# Reading a nanobody's interface with CheD, one side chain at a time

The target is CheD from Eubacteriales, a probable chemoreceptor glutamine deamidase. The site on it is a patchwork of loops, strands and helices that mixes hydrophobic side chains, charged groups and exposed backbone.

The target sequence: MNGNSYAVDIAMMKVARAPDQLYSLGLGSCIGVAIYDPKAKIGGLIHILLPSSQGFENGNHVRTKFADSGIMDLVEALLKAGASRVRLKAKMAGGASMFTIKSTSSIHEVGKRNIQSSKDTLKMLGIELVAHDTGGNKGRTIIFDIDTGQLTIKTVDRAVKVI

The binder is a 121-residue nanobody, which starts as: EVQLVESGGGLVQAGGFLRLSCELRGSVSSTDDMAWFRQAPGKEREFVAGMFGITLIREFVKGRFTISRDNAKSTVYLQMSSLKPEDTAIYFCARFVQVRSGTVTINKRYWGRGTQVTVSS

Predicted complex (target, then binder):
């Protein structure tokens, strides 16, 4: 039951095996995407900030911050670790509407765009999104249990949801 | 090799302000994918604000902290105002770098040594 718990920070990803868990703190407009092979017990988590790598080809921008390139890279890492593409399932959470000191419209729109781009990328890759808890206006912490495939979602008001 | 040098921390009264600086040293011209984290004693290091193509600021500091940059000086700033005792922490600057080798993505995250911020009541 009790494996190690590994944090997946903003703009990062990680692959691990049962009985380990992966978690991300402080999901606002960001999306946590968990992808796993329920038979091989290999899974991964990515903490996405932005919907698309388009327009960022110039400069030093990490691919894992974007839904399109980051989810693609997570899937490749899972396959290298021994997961089977046809068995991969996904769950995701986040994409809340949050205000910033700079502009409410830019952050608000980023959350919605992160949700949609993540869905679109999973569909393009042929990966079933089996559950999600996205949108709203509250920050989330998520914990992904690779052995069970459960994604536990805790909001700042101490509510707990499992998907 | 990437080196990050934080400065601007110190002791300040509640309601006061500080400006933290993070200078990126070495042969680098861009402050892309840089962020501020903080760590209070006994707690995990947590994201505060970052510049990742857009500005992201955590809700617990919204309206009080501002992140900005000066590419000519290879420096990122965290302007902190209306400081509260719960903002007391070591503040770390981070730079995110990704190298792709074939289909393998290698994520690297460089940290500064941190600068202490102490807010007295």
């Amino acid at each position: 039951m009790n494996g190690n718990s590994y944090a997946v920070d903003i703009a990062m990803m990680k692959v691990a095996r049962a009985p380990d868990q992966l978690y991300s703190l402080g999901l606002g407009s960001c999306i946590g995407v968990a992808i796993y092979d329920p038979k091989a017990k290999i899974g991964g988590l990515i903490h996405i900030l932005l919907p698309s790598s388009q327009g960022f080809e110039n400069g030093n921008h990490v691919r894992t911050k974007f839904a399109d390139s980051g989810i693609m890279d997570l899937v490749e890492a899972l396959l290298k670790a021994g997961a089977s593409r046809v068995r991969l399932k996904a769950k995701m959470a986040g994409g809340a509407s949050m205000f910033t000191i700079k502009s409410t419209s830019s952050i608000h729109e980023v959350g919605k765009r992160n949700i949609q781009s993540s869905k679109d990328t999973l569909k393009m890759l042929g990966i079933e999104l089996v559950a999600h808890d996205t949108g709203g206006n509250k920050g989330r912490t998520i914990i992904f249990d690779i052995d069970t495939g459960q994604l536990t979602i805790k909001t700042v008001d101490r509510a707990v949801k499992v998907i | 090799e990437v080196q990050l040098v934080e400065s601007g921390g110190g002791l300040v009264q509640a309601g006061g302000f500080l400006r933290l600086s993070c200078e990126l040293r070495g042969s680098v011209s861009s402050t892309d994918d840089m962020a501020w984290f903080r760590q209070a004693p006994g707690k995990e290091r947590e994201f505060v604000a970052g510049m990742f193509g857009i500005t992201l600021i955590r809700e617990f500091v919204k309206g009080r902290f501002t992140i900005s940059r000066d590419n000519a000086k290879s420096t990122v700033y965290l302007q902190m105002s209306s400081l509260k005792p719960e903002d007391t922490a070591i503040y770390f600057c981070a730079r995110f770098v990704q190298v792709r080798s074939g289909t393998v993505t290698i994520n690297k995250r460089y940290w500064g040594r941190g600068t202490q911020v102490t807010v007295s009541s």

Numbering runs sequentially along each chain, without an antibody scheme. All structures here are computed, and the effect of each change is inferred from those predictions rather than measured. Each mutant is built on the current lead, the best design so far, and compared with it.

## CDR3 and the target's D9–M12 stretch

When F96Y is introduced into the starting design, predicted binding improves. In the binder's CDR3 loop, F96 rests against the target's A11, M12 and V62. Tyrosine keeps those contacts, adds packing on target I10 and a hydrogen bond to its backbone, and makes a backbone hydrogen bond to target N60. The likely benefit is a polar anchor added without giving up the ring. F96Y is carried forward.

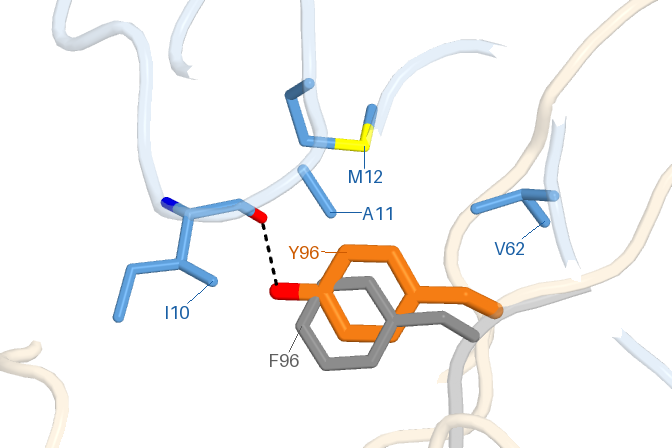
F96Y, with the old side chain in gray, the new one in orange, and target residues I10, A11, M12 and V62 in blue. Each close-up shows one of several predicted models, with close polar atoms joined by dashes; the description keeps to bonds found in a majority of the models.

When you put R109Y into the binder, predicted affinity falls sharply. This CDR3 arginine lies against the target's D9 and M12 and forms a salt bridge with D9. Tyrosine cannot supply the positive charge, which may be why the mutant has no reliable docked position.

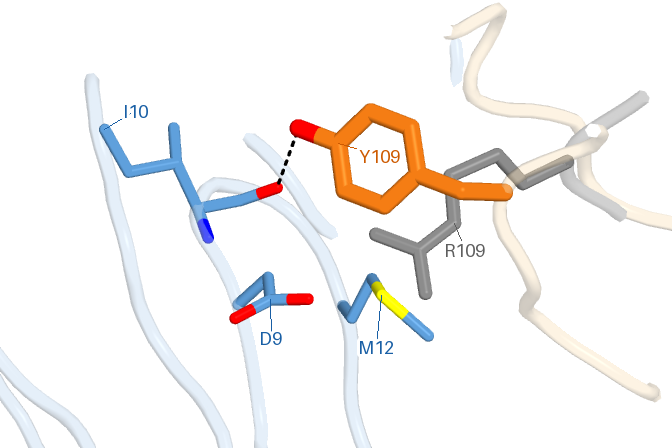
R109Y beside target residues D9, I10 and M12.

## Along the target's N60–K65 segment

Next comes D33P, and the computed verdict is a large loss. D33, in CDR1, touches target H61, hydrogen-bonds to the backbone of target V62 and forms a salt bridge with target K65. Proline removes the carboxylate and constrains the loop, and no convincing complex emerges.

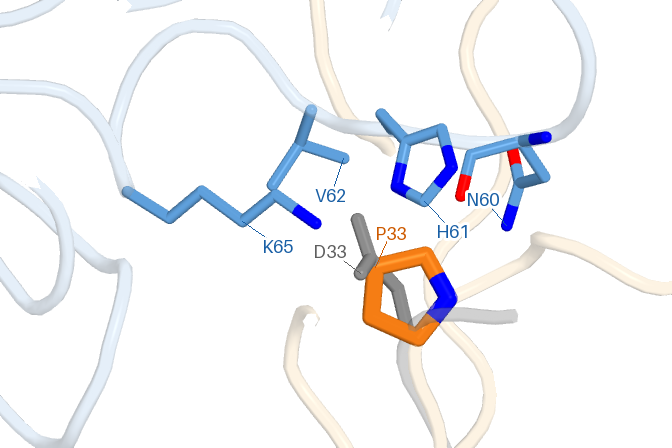
D33P laid onto the earlier design's pose, with target residues N60, H61, V62 and K65.

Modelled binding for the N107F mutant seems far weaker than for the current lead. N107, in CDR3, sits against target T64 and hydrogen-bonds to it. Phenylalanine is larger and its side chain cannot make that bond. Either could explain why the binder's placement becomes uncertain.

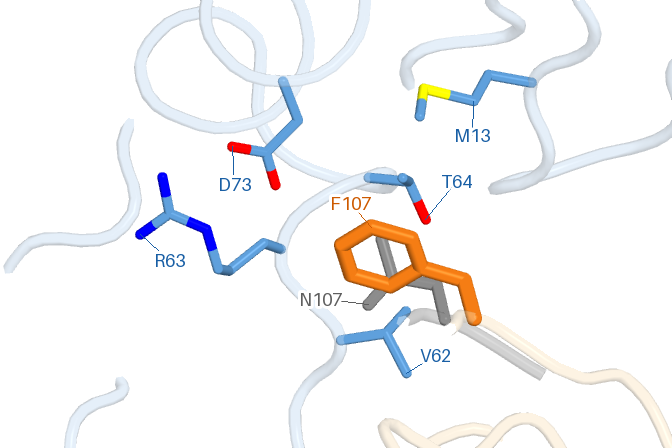
N107F among target residues M13, V62, R63, T64 and D73.

With R95Y in place, the binder is expected to bind worse. Both the old and new residues at this CDR3 position only graze target N60, but the binder's D32 and Y96 lose their backbone hydrogen bonds to it. The cost therefore looks indirect, perhaps a shift in how the loops sit.

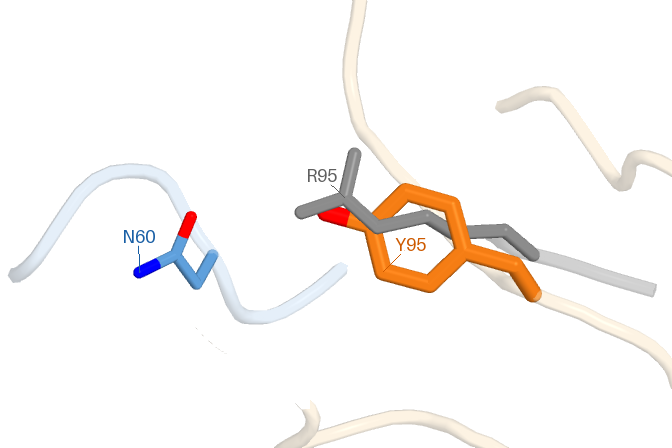
R95Y near target residue N60.

When D33W goes into the current lead, predicted binding is greatly weakened. A bulky, neutral indole replaces the small acid that pairs with target K65 and bonds to the target backbone at V62. As with proline, the binder finds no dependable fit.

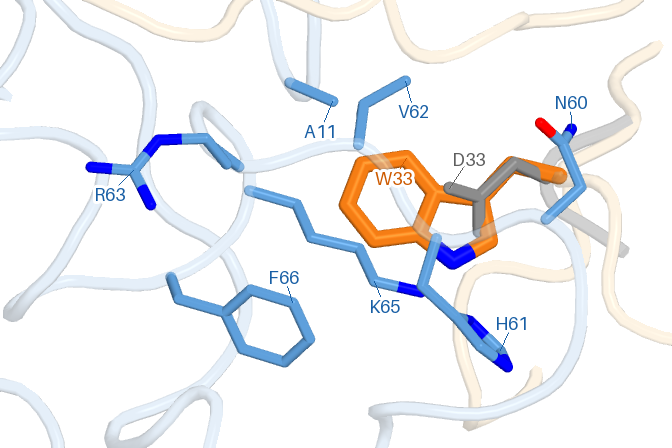
D33W overlaid on the earlier design's pose, with target residues including H61, V62, K65 and F66.

Put Q98W into the binder and computed affinity drops steeply. Q98, in CDR3, lies along the target's V62 and R63 and hydrogen-bonds to the R63 backbone. The mutant cannot be placed with confidence, which suggests that a slim amide reaches this backbone in a way a broad ring cannot.

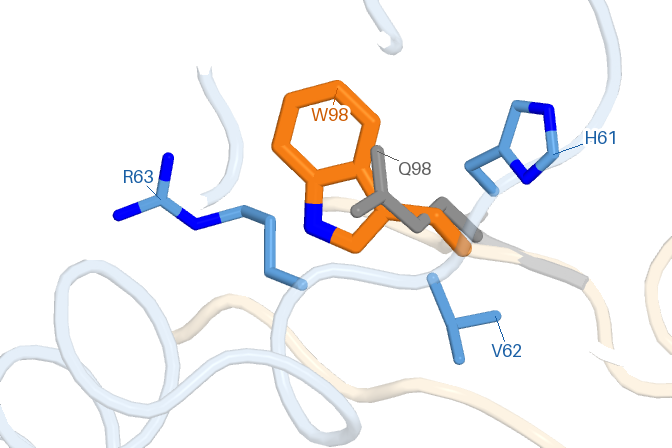
Q98W laid onto the earlier design's pose, with target residues H61, V62 and R63.

For D32Y, the predicted verdict is a heavy loss. D32, in CDR1, nestles against the target's N60 and H61 and hydrogen-bonds with N60. Tyrosine merely brushes N60, and binder Y96 loses its backbone bond there too. The ring seems a poor match for this polar loop.

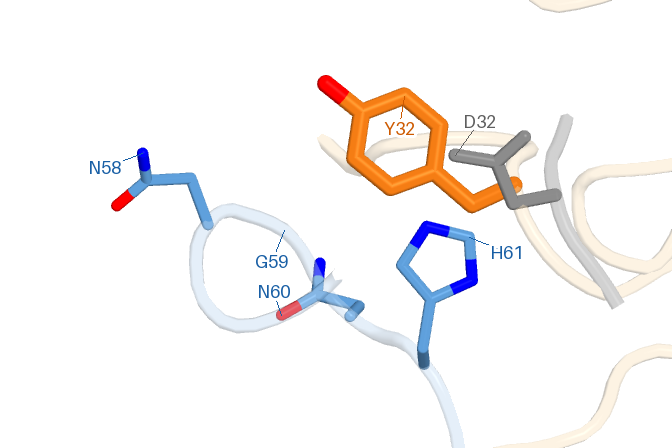
D32Y beside target residues N58, G59, N60 and H61.

Predicted binding strength for N107M is far below that of the current lead. Methionine is more flexible than phenylalanine, yet it also leaves the complex unresolved. Both lack asparagine's amide, so the hydrogen bond to target T64, or the compact size that goes with it, probably matters.

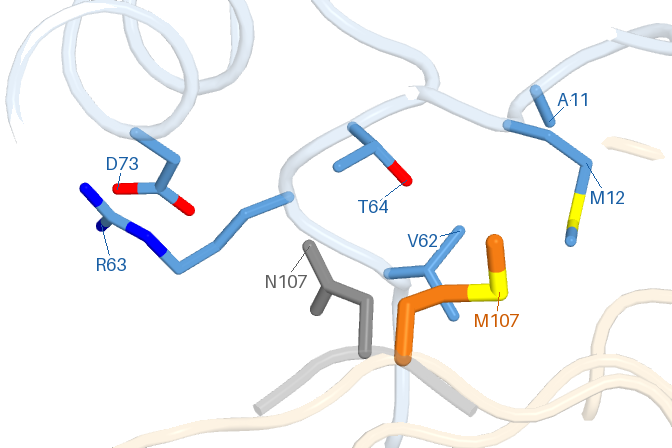
N107M among target residues A11, M12, V62, R63, T64 and D73.

## The aromatic side chains

With F52W in place, the binder is predicted to bind much worse. F52, in CDR2, packs against the target's L49 and K65 and makes a backbone hydrogen bond to K65. Tryptophan keeps all of this and reaches target I10, while binder Y96 loses its packing on I10 and binder F37 its contact with target D9. The larger ring may crowd its neighbors, but the contacts do not fully explain so large a drop.

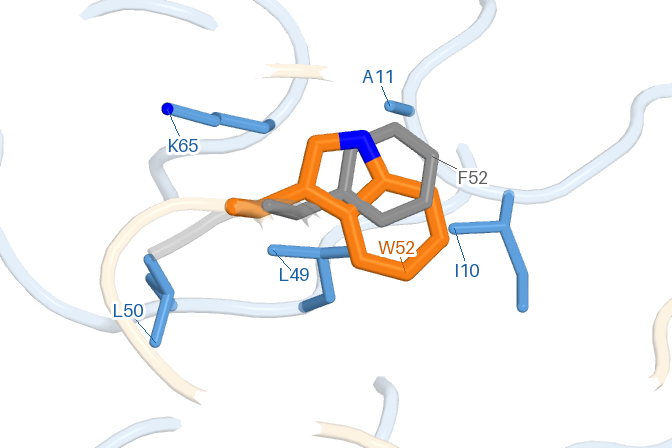
F52W with target residues I10, A11, L49, L50 and K65.

When Y96L is introduced, modelled binding weakens severely. Leucine is still hydrophobic, but it lacks the flat ring that spreads over the target's I10, A11, M12 and V62, and it has no hydroxyl to offer the I10 backbone. No trustworthy arrangement is found, so hydrophobicity alone appears insufficient here.

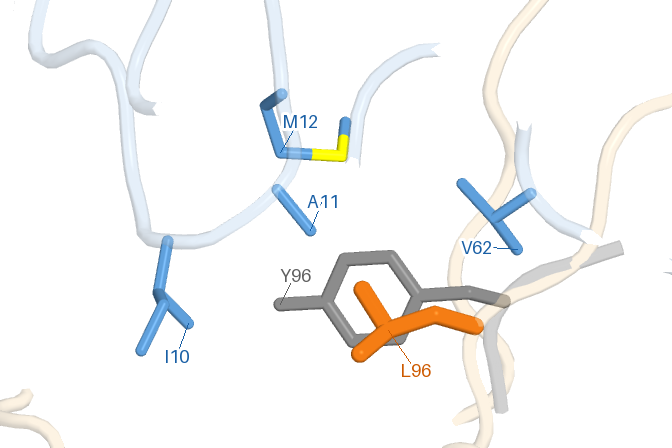
Y96L with target residues I10, A11, M12 and V62.

## Around the target's N60 loop

When you put D32S into the binder, predicted affinity falls. Serine gives up aspartate's hydrogen bonds to target N60 and hardly reaches it, while binder D33 loses its packing on target H61 and binder Y96 its bond to N60. With tyrosine also faring poorly, the position seems to need aspartate's particular reach and polarity.

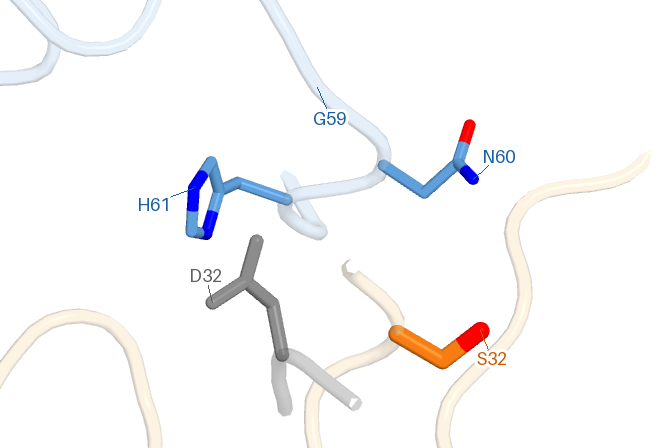
D32S beside target residues G59, N60 and H61.

The computed verdict on S30R is a loss. S30, in CDR1, only skims the target's G59 and N60, and arginine finds no lasting partner. The binder's D32 and Y96 both lose backbone bonds to N60, so the long, charged side chain may unsettle the contacts nearby.

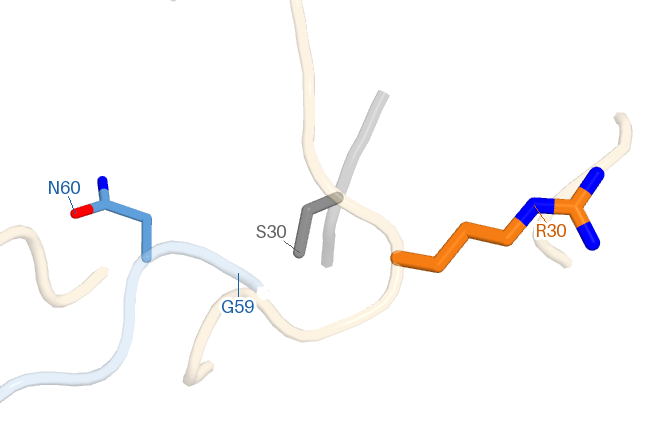
S30R near target residues G59 and N60.

Modelled binding for D33N looks far weaker than for the current lead. Asparagine has nearly the shape of aspartate and can still hydrogen-bond, yet the binder no longer docks convincingly. Proline, tryptophan and asparagine all remove the negative charge, which points to the salt bridge with target K65 as the likely requirement.

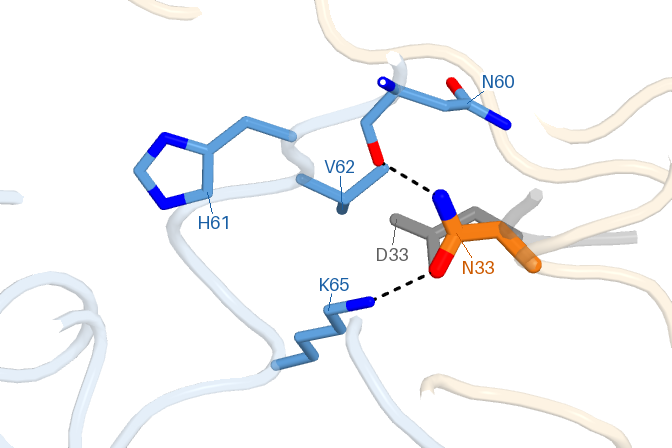
D33N with target residues N60, H61, V62 and K65.

With V97T in place, the binder is expected to bind better. Valine and threonine have similar shapes, and at this CDR3 position both make only glancing contact with the target's N60 and V62. Elsewhere, binder R95 settles against N60, binder R100 packs against target R63 despite their like charges, and binder R109 slips off target M12. A subtle adjustment of the loop is plausible, though the contacts give no clear cause. V97T joins F96Y in the current lead.

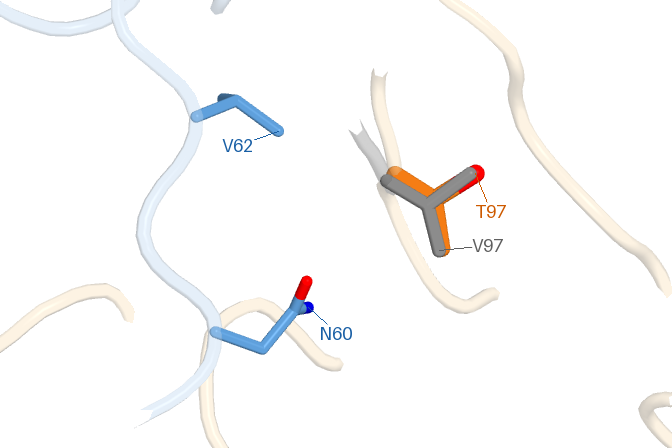
V97T near target residues N60 and V62.

## CDR2 and the edge of CDR1

When F52V is introduced into the current lead, predicted binding is much weaker. Valine is probably too short to cover the target's L49 and K65 as phenylalanine does, and the mutant has no well-defined bound position. Taken with the tryptophan result, this suggests a space sized for a single ring.

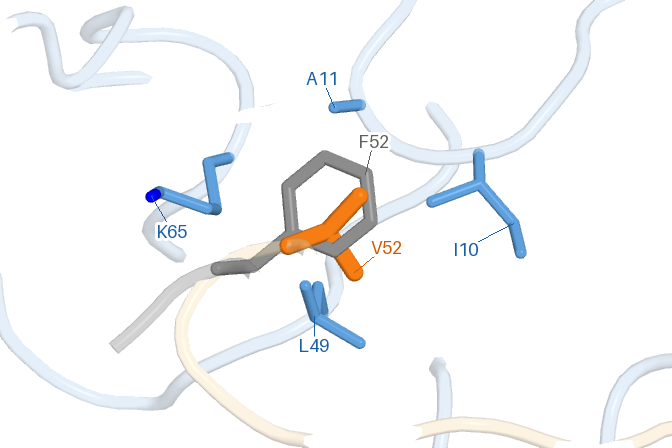
F52V with target residues I10, A11, L49 and K65.

Put S30R into the binder now that it carries V97T, and computed affinity falls sharply. In this background S30 hydrogen-bonds to the backbone of target N60. Arginine again holds no steady contact, and binder D32 loses hydrogen bonds to the target's N60 and H61. The change may cost more here because serine has more to lose.

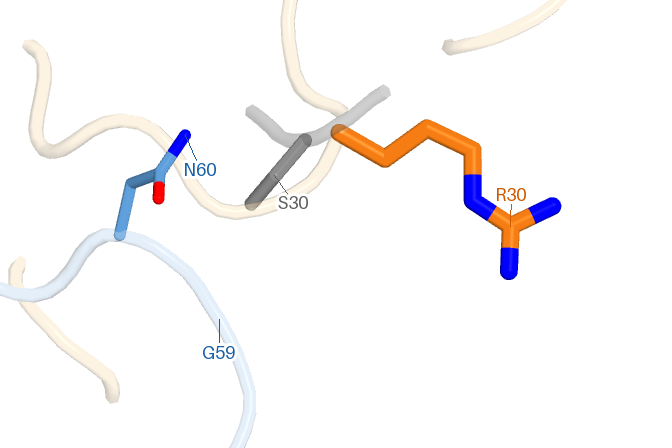
S30R in the V97T background, near target residues G59 and N60.

For L56Y, the predicted verdict is a gain. L56, in CDR2, leans on target L49. Tyrosine trades that contact for a hydrogen bond to target S29 and packing against target C30, and binder R109 regains target M12. The longer, hydroxyl-tipped side chain appears to reach a polar partner that leucine cannot use. L56Y is kept.

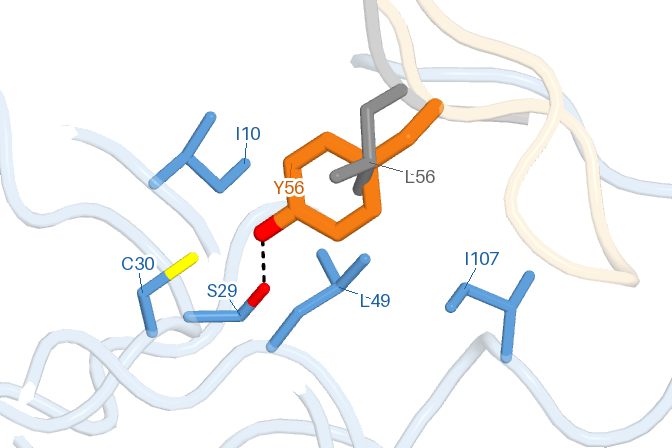
L56Y with target residues I10, S29, C30, L49 and I107.

## The whole interface

The best design in the series carries F96Y, V97T and L56Y. It ranks far above the start in predicted binding, and its interface is modelled with confidence.

Its sequence: EVQLVESGGGLVQAGGFLRLSCELRGSVSSTDDMAWFRQAPGKEREFVAGMFGITYIREFVKGRFTISRDNAKSTVYLQMSSLKPEDTAIYFCARYTQVRSGTVTINKRYWGRGTQVTVSS

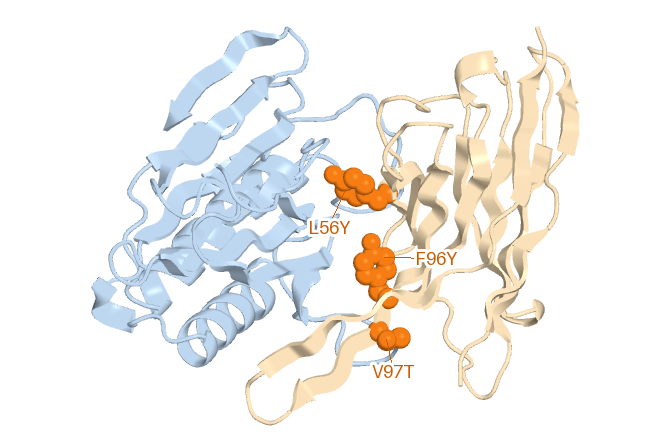
The final complex, with the target in pale blue, the binder in pale orange, and the side chains changed by F96Y, V97T and L56Y as orange spheres.

The predictions favor a binder that matches CheD's charges, with D33 facing target K65 and R109 facing target D9. They also favor well-fitted polar side chains: D32 at the target's N60 and H61, Q98 at the backbone of target R63, and N107 at target T64. At the margins, the binder does better with S30, R95 and T97 than with the alternatives tried, possibly through effects on neighboring contacts.

Rings are favored in specific places: phenylalanine at binder position 52 against the target's L49 and K65, and tyrosine at 96 and 56, where it can both pack and hydrogen-bond. The changes to avoid, on these predictions, are neutralizing either of those salt bridges, resizing F52, removing the ring at 96, shortening D32, and replacing the binder's polar contacts with bulky or hydrophobic side chains.